# Side-chain replacements in a nanobody against a Xanthomonas adhesin domain-containing protein

The target, an adhesin domain-containing protein from Xanthomonas (possibly a single domain of it): MTGLASRGSIAAESVSGSITLDVPRTVSAALQVDVFSGEIRSVAGQVKRPEYGPGKHLKARLGAGKGNVRLESHSGSVRVDYTN

The starting nanobody binder, numbered sequentially along its chain: EVQLVESGGGLVKPGGSLRLSCAASGFTISDYAMAWFRQAPGKEREFVSAIFTGGIRLYARSVKGRFTISRDNAKNSLYLQMNSLRAEDTAVYYCAAGDRWIISLSPASYDYWGQGTLVTVSS

Predicted starting complex, target first:
Amino acid sequence: MTGLASRGSIAAESVSGSITLDVPRTVSAALQVDVFSGEIRSVAGQVKRPEYGPGKHLKARLGAGKGNVRLESHSGSVRVDYTN
Amino acid sequence: EVQLVESGGGLVKPGGSLRLSCAASGFTISDYAMAWFRQAPGKEREFVSAIFTGGIRLYARSVKGRFTISRDNAKNSLYLQMNSLRAEDTAVYYCAAGDRWIISLSPASYDYWGQGTLVTVSS
Repeated sequence: MTGLASRGSIAAESVSGSITLDVPRTVSAALQVDVFSGEIRSVAGQVKRPEYGPGKHLKARLGAGKGNVRLESHSGSVRVDYTN
Repeated sequence: EVQLVESGGGLVKPGGSLRLSCAASGFTISDYAMAWFRQAPGKEREFVSAIFTGGIRLYARSVKGRFTISRDNAKNSLYLQMNSLRAEDTAVYYCAAGDRWIISLSPASYDYWGQGTLVTVSS
């Protein structure tokens, strides 16, 4: 079993440093990544700049989108890859 | 009482491998967000890796591709397989547990900590 529970939520927060999120291809989650002063690279979804305020954000639906994954970074970059 | 006990640290040459273990007691690790942090002399604790429900794993960029986090719910244990070790990986490694629904890369957000296990990478 490699999917998130349908009601599960995961939040992660980075103050500094760059991170990679490895997501199993079988995961079912809505992904949200917000970065204040770093970059976002992702195999899923499109990175957007907000109309108001600084930073970048990414929203992506992985699988059926049943869980939630939120990642926030202030000064580091975030990379989202599939596992293997 | 909640306890986390790390083991598996030691002295290893650059390019070598170690496997760290963290045995949990007093709680079920599948009910928590589990993470590894490390602290080198003179530095703050820094995030290494975390494992979430559904098999989602998080890695610091400096260890991605070299380290693998895993857990064994039957043994109530968390692991860190460290390959291709470098001198900059020298640190005390800590196991931590926090709220399964909120995972922070900051040490301040984790409620339970082990005492650490020393990893030294040196010729």

All structures and binding outcomes below were predicted from modeled complexes of target and binder; none was measured.

## 1. Positions 56 and 105

On replacing binder isoleucine 56 with asparagine and leucine 105 with arginine, predicted binding suffered. These positions lay in the binding loops CDR2 and CDR3, respectively. Neither design could be placed reliably on the target, so contacts offered no explanation. The starting design remained the reference, the best design so far.

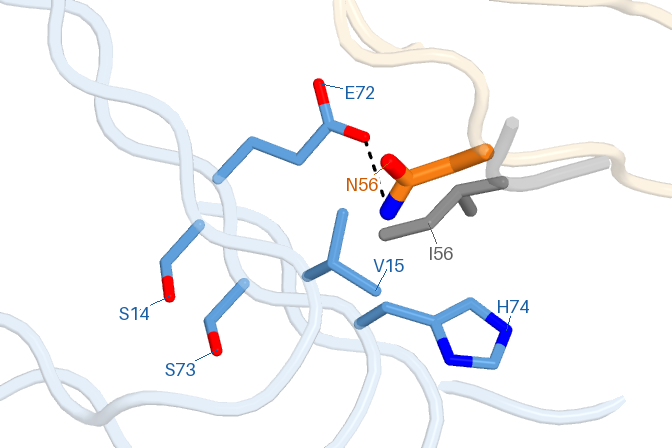
Isoleucine 56 (gray) to asparagine (orange), with the old binder laid onto the new pose and target Ser14, Val15 and His74 in blue. In every panel, a dashed line is a polar contact in that particular model; a bond that most other predictions lack is treated as absent in the text.

## 2. Positions 58 and 101

The form combining leucine 58 to glutamate in CDR2 with tryptophan 101 to phenylalanine in CDR3 was predicted to perform worse than the reference. Again there was no trustworthy pose to interpret, and both replacements were dropped.

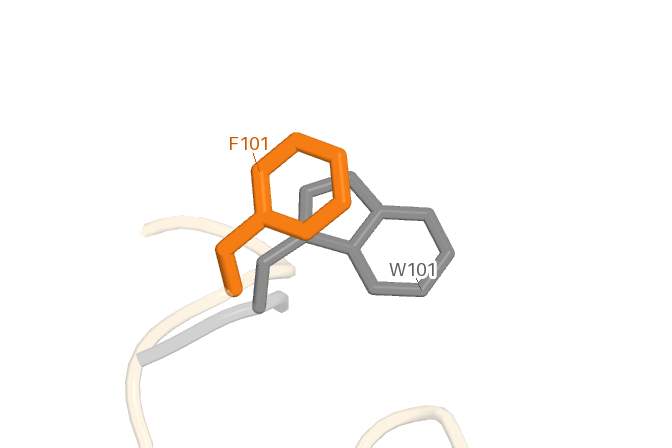
Tryptophan 101 to phenylalanine, with the old binder laid onto the new pose and no target residue close enough to draw.

## 3. Positions 101 and 104

Tryptophan 101 to asparagine and serine 104 to glycine were assessed together; the modeled binder performed like the reference. This CDR3 variant did settle into a pose, with Asn101 against target Leu4 and Gly104 making no lasting contact. The reference stayed as it was.

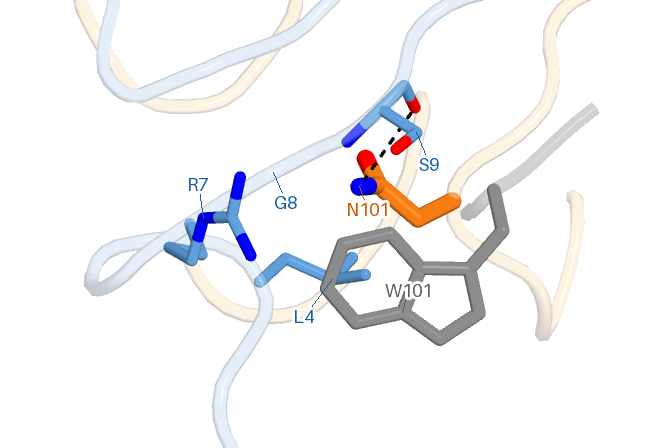
Tryptophan 101 to asparagine, with target Leu4, Arg7, Gly8 and Ser9.

## 4. Position 102

In the isoleucine 102 to arginine variant, the binder's predicted hold on the target was stronger. Unlike the starting design, it had a defined pose, yet Arg102 in CDR3 only grazed target Ala11. A charged side chain may suit a largely exposed position better than a hydrophobic one, although the contacts did not establish this. The variant became the reference.

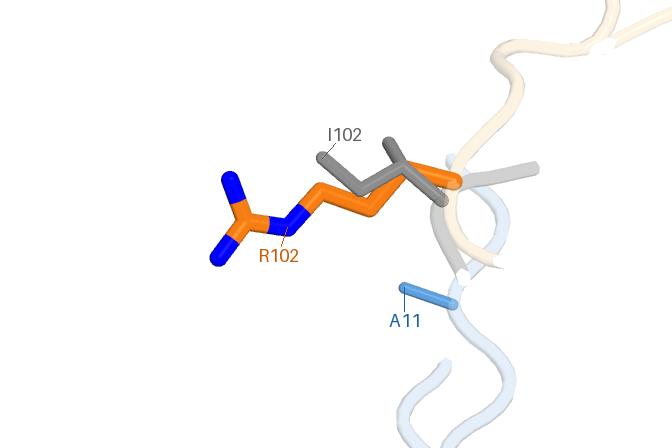
Isoleucine 102 to arginine, with target Ala11.

## 5. Position 101

Computation for tryptophan 101 to leucine gave essentially unaltered binding. Both residues formed a backbone hydrogen bond with Ala11 in a target strand. That bond uses no side-chain atoms, which may be why the large ring was dispensable. Trp101 was retained.

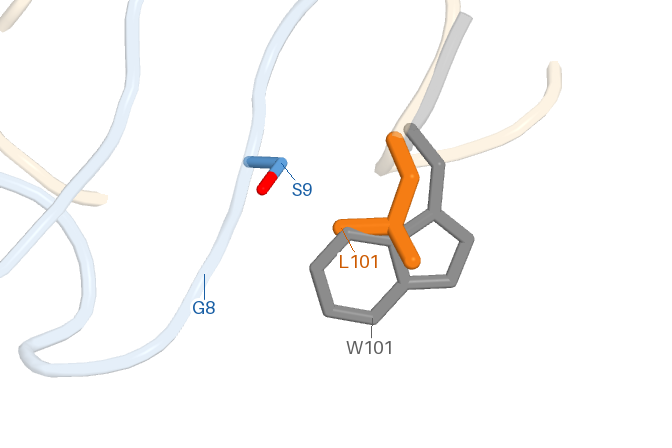
Tryptophan 101 to leucine, with target Gly8 and Ser9.

## 6. Positions 52 and 57

The CDR2 variant with phenylalanine 52 to isoleucine and arginine 57 to histidine was predicted to bind less strongly than the reference. Phe52 had rested against target Ile10, and Arg57 had shared a backbone hydrogen bond with target Asp22. With both replaced, the pose became uncertain. Their effects could not be separated, and neither was kept.

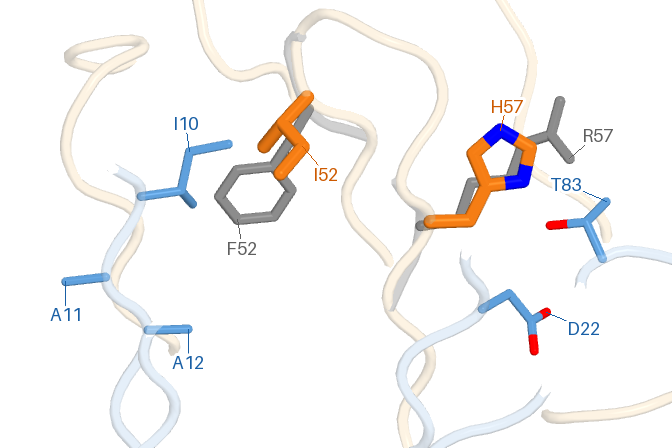
Phenylalanine 52 to isoleucine and arginine 57 to histidine, with target Ile10, Ala11, Ala12 and Asp22.

## 7. Position 52

With phenylalanine 52 to glycine alone, predicted binding suffered. Glycine left no side chain to cover target Ile10, and the binder no longer docked reliably. This suggested that hydrophobic contact from the ring helped seat CDR2. Phe52 stayed.

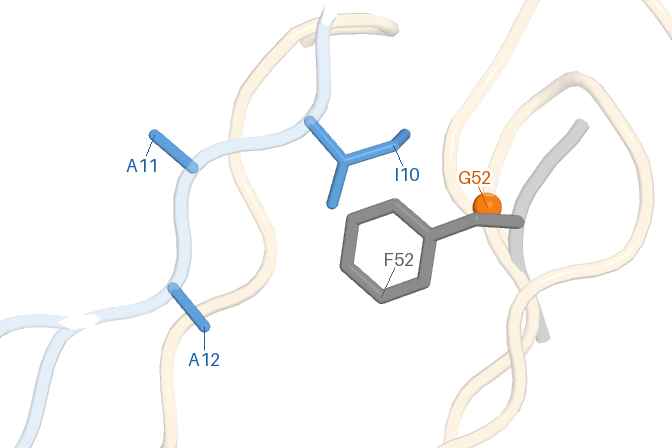
Phenylalanine 52 to glycine, with target Ile10, Ala11 and Ala12.

## 8. Position 105

Against the target, the leucine 105 to arginine form was predicted to perform worse than the reference. Leu105 had made a backbone hydrogen bond with target Glu13 while nestling against target Ser14 and Ile19. Arginine gave no dependable pose, perhaps because a long, charged side chain fitted poorly in this partly hydrophobic spot. It was discarded.

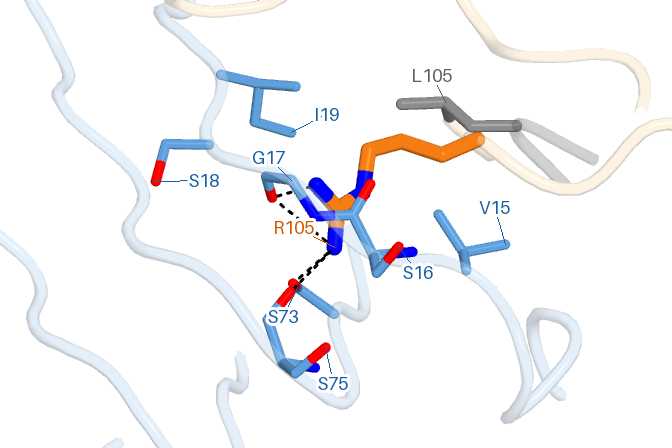
Leucine 105 to arginine, with target Val15, Ser16, Ser18 and Ile19.

## 9. Position 54

Glycine 54 to leucine was assessed in CDR2; the modeled binder performed like the reference. Glycine had only brushed target Gly3, Leu4 and Pro24. Leucine reached target Val27, and binder Ile56 gained contact with target Val69. The added hydrophobic packing brought no clear benefit, so the reference was unchanged.

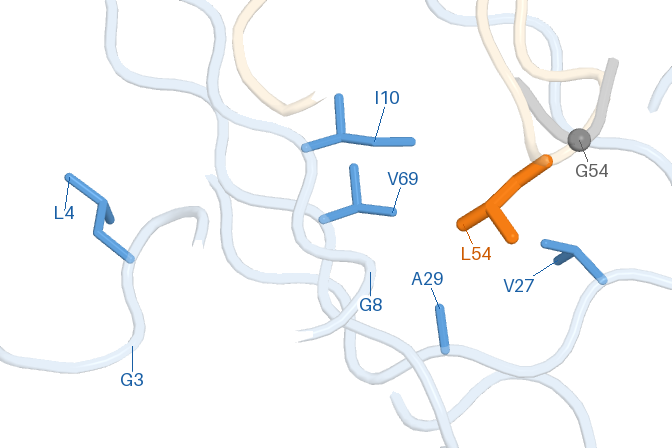
Glycine 54 to leucine, with target Gly3, Leu4, Ile10, Val27 and Val69.

## 10. Positions 101 and 104

In the variant with tryptophan 101 to tyrosine and serine 104 to leucine, the predicted hold was about the same. Tyr101 lacked the earlier backbone bond and merely skimmed target Ser9 and Ala11, while Leu104 lay against target Glu13 as serine had. The pair was tolerated but not carried forward.

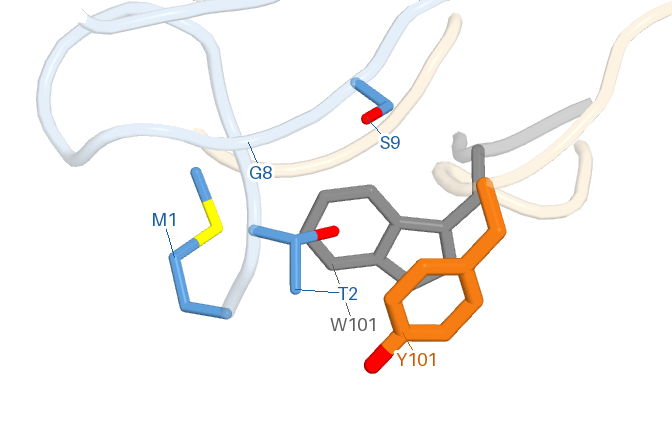
Tryptophan 101 to tyrosine, with target Met1, Thr2, Gly8 and Ser9.

## 11. Position 59

Computed binding for tyrosine 59 to arginine in CDR2 was essentially unaltered. Arginine kept the backbone bond to target Thr20, leaned on that residue and formed a salt bridge with target Asp22, where tyrosine had packed. Meanwhile, binder framework residue Lys64 lost its own contact with Thr20 and salt bridge to Asp22. One charge pair apparently substituted for another, and Tyr59 stayed.

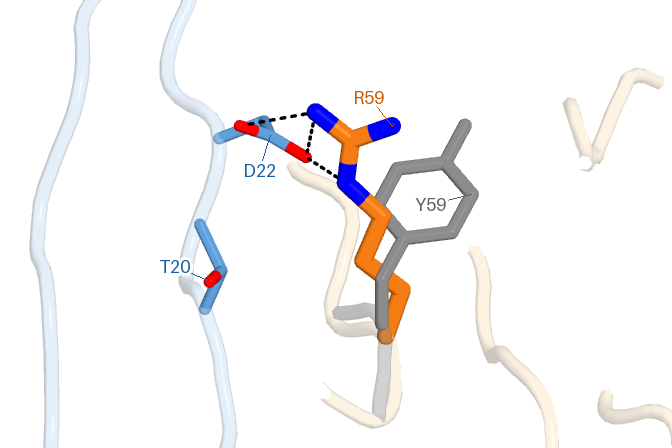
Tyrosine 59 to arginine, with target Thr20 and Asp22.

## 12. Positions 54 and 105

The variant with glycine 54 to methionine and leucine 105 to threonine was predicted to bind more strongly than the reference. Where glycine had made only glancing contacts, Met54 packed against hydrophobic target Ile10 and Val27. Thr105 gave up target Ile19 but kept the backbone bond to target Glu13 and the contact with target Ser14, to which it added a hydrogen bond. A small hydroxyl side chain suits a serine neighbor, though either replacement could have produced the gain. Both entered the reference.

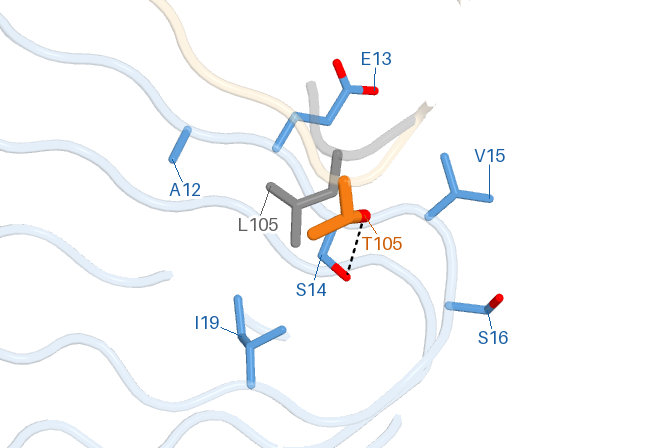
Leucine 105 to threonine, with target Glu13, Ser14 and Ile19.

## 13. Position 59

With tyrosine 59 to arginine on the new reference, predicted binding was largely unaffected. Arg59 again engaged target Thr20 and Asp22 as binder Lys64 lost them, and Lys64 now sat near the like charge of target Arg79. Target Val27 also passed from binder Met54 to Ile56. Contacts seemed mostly to have been traded, and the replacement was not kept.

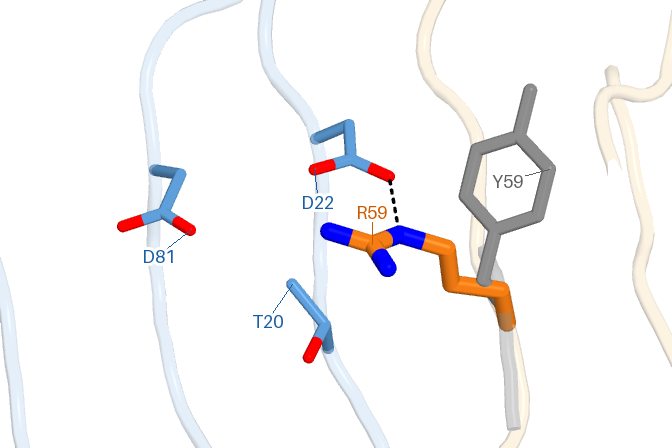
Tyrosine 59 to arginine, with target Thr20, Asp22 and Asp81.

## 14. Position 102

The arginine 102 to isoleucine form, a reversion, was predicted to perform worse than the reference. Both residues grazed target Ala11, but only arginine also brushed target Glu13, hinting at a loose electrostatic attraction. Elsewhere, binder Phe52 lost target Ile10, Met54 lost target Val27, and Thr105 lost its backbone bond to target Glu13. New packing by binder Trp101 and Ile103 apparently did not compensate. Arg102 was kept.

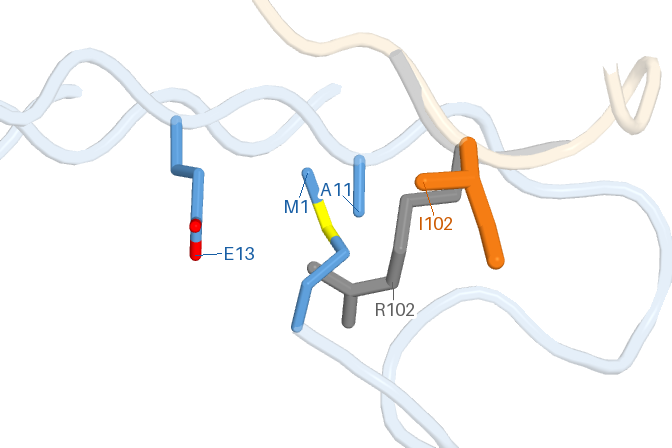
Arginine 102 to isoleucine, with target Met1, Ala11 and Glu13.

## 15. Positions 54 and 57

Methionine 54 to glutamine and arginine 57 to asparagine were assessed together; the modeled binder outperformed the reference. Gln54 left target Ile10 and Val27 and only skimmed target Pro24, while binder Ile56 took up contact with Ile10. Asn57 preserved the backbone bond to target Asp22. A hydrophobic residue at 54 thus appeared unnecessary, though neither replacement could be credited alone. Both were carried forward.

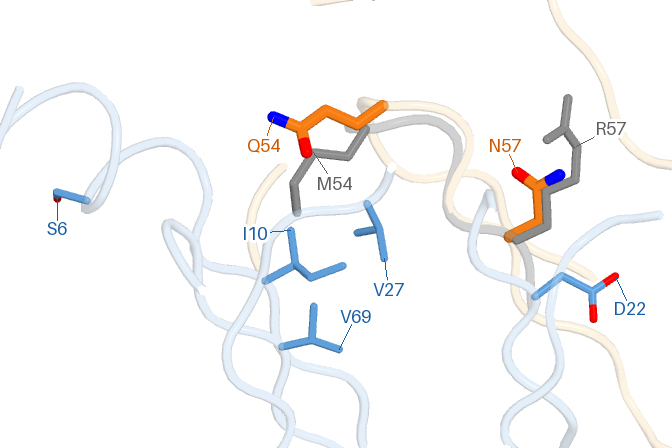
Methionine 54 to glutamine and arginine 57 to asparagine, with target Ile10, Asp22 and Val27.

## 16. Position 104

In the serine 104 to tyrosine variant, the predicted hold was weaker. Tyrosine pressed against target Glu13, which serine had touched lightly, and binder Ile56 gained target Val27. These added contacts did not explain the loss. Since leucine had been tolerated in an earlier pair, the larger, rigid ring may have been the difficulty. Ser104 stayed.

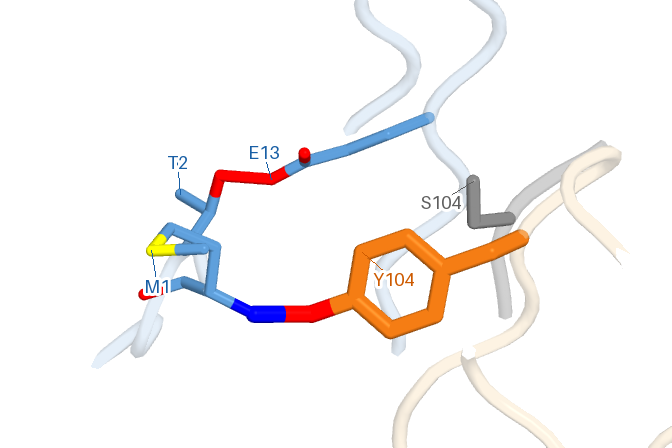
Serine 104 to tyrosine, with target Met1, Thr2 and Glu13.

## 17. Position 53

Computation for threonine 53 to serine gave tighter binding. Neither CDR2 residue contacted the target consistently, but in CDR3, Arg102 now packed against target Ala11 and Ile103 against target Ala12. Removing a methyl group may have acted indirectly, by letting the loops settle differently. The variant became the reference.

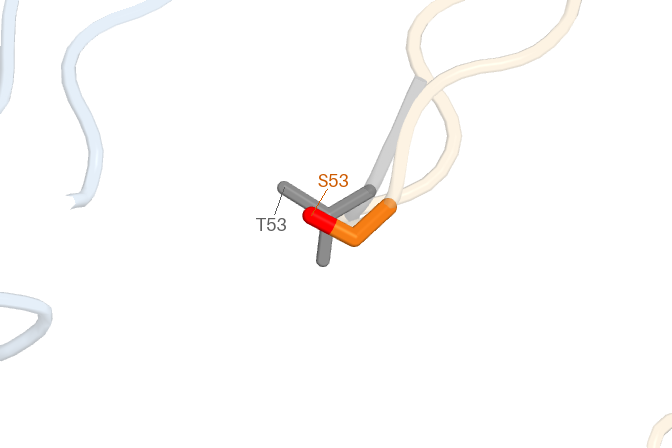
Threonine 53 to serine, with no target residue close enough to draw.

## What the predictions favored

The best design overall was variant 17: EVQLVESGGGLVKPGGSLRLSCAASGFTISDYAMAWFRQAPGKEREFVSAIFSQGINLYARSVKGRFTISRDNAKNSLYLQMNSLRAEDTAVYYCAAGDRWRISTSPASYDYWGQGTLVTVSS

It carried threonine 53 to serine, glycine 54 to glutamine, arginine 57 to asparagine, isoleucine 102 to arginine and leucine 105 to threonine. Its predicted binding was far better than the starting design's, although its interface was modeled with only moderate confidence.

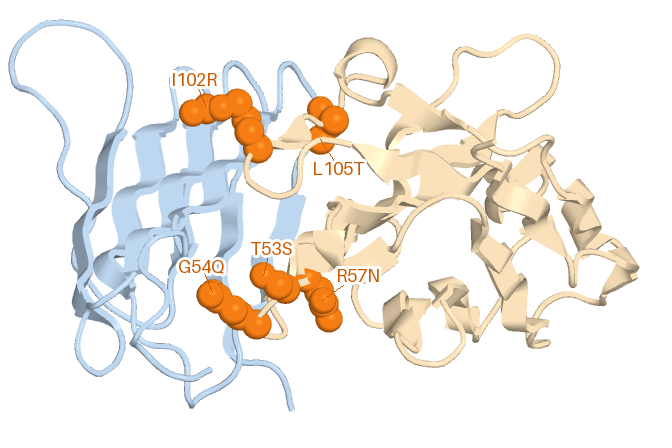
The whole final complex, with the target pale blue, the binder pale orange and side chains that differ from the start as orange spheres.

The predictions favored a binder that paired its backbone with two stretches of the target. Binder Asn57, Tyr59 and Arg61 bonded to target Asp22, Thr20 and Ser18, respectively, while binder Trp101, Ile103 and Thr105 bonded along target Ala11 and Glu13. Hydrophobic side chains supported this pairing, with binder Phe52, Ile56 and Leu58 together covering target Ile10, Ile19, Leu21 and Val23. Binder Lys64 supplied a salt bridge to target Asp22.

On the binder, the clearest preferences were phenylalanine at 52, serine at 53 and arginine at 102, the last despite its closeness to target Arg70. Polar Gln54, Asn57 and Thr105 were each favored as part of a pair, and position 101 tolerated several side chains.

The predictions argued against glycine at 52, isoleucine at 102, tyrosine at 104 and arginine at 105. Polar replacements at 56 and 58 were also suspect, though tested only in pairs. Extra contact was not enough by itself, particularly when a new salt bridge merely displaced an existing one.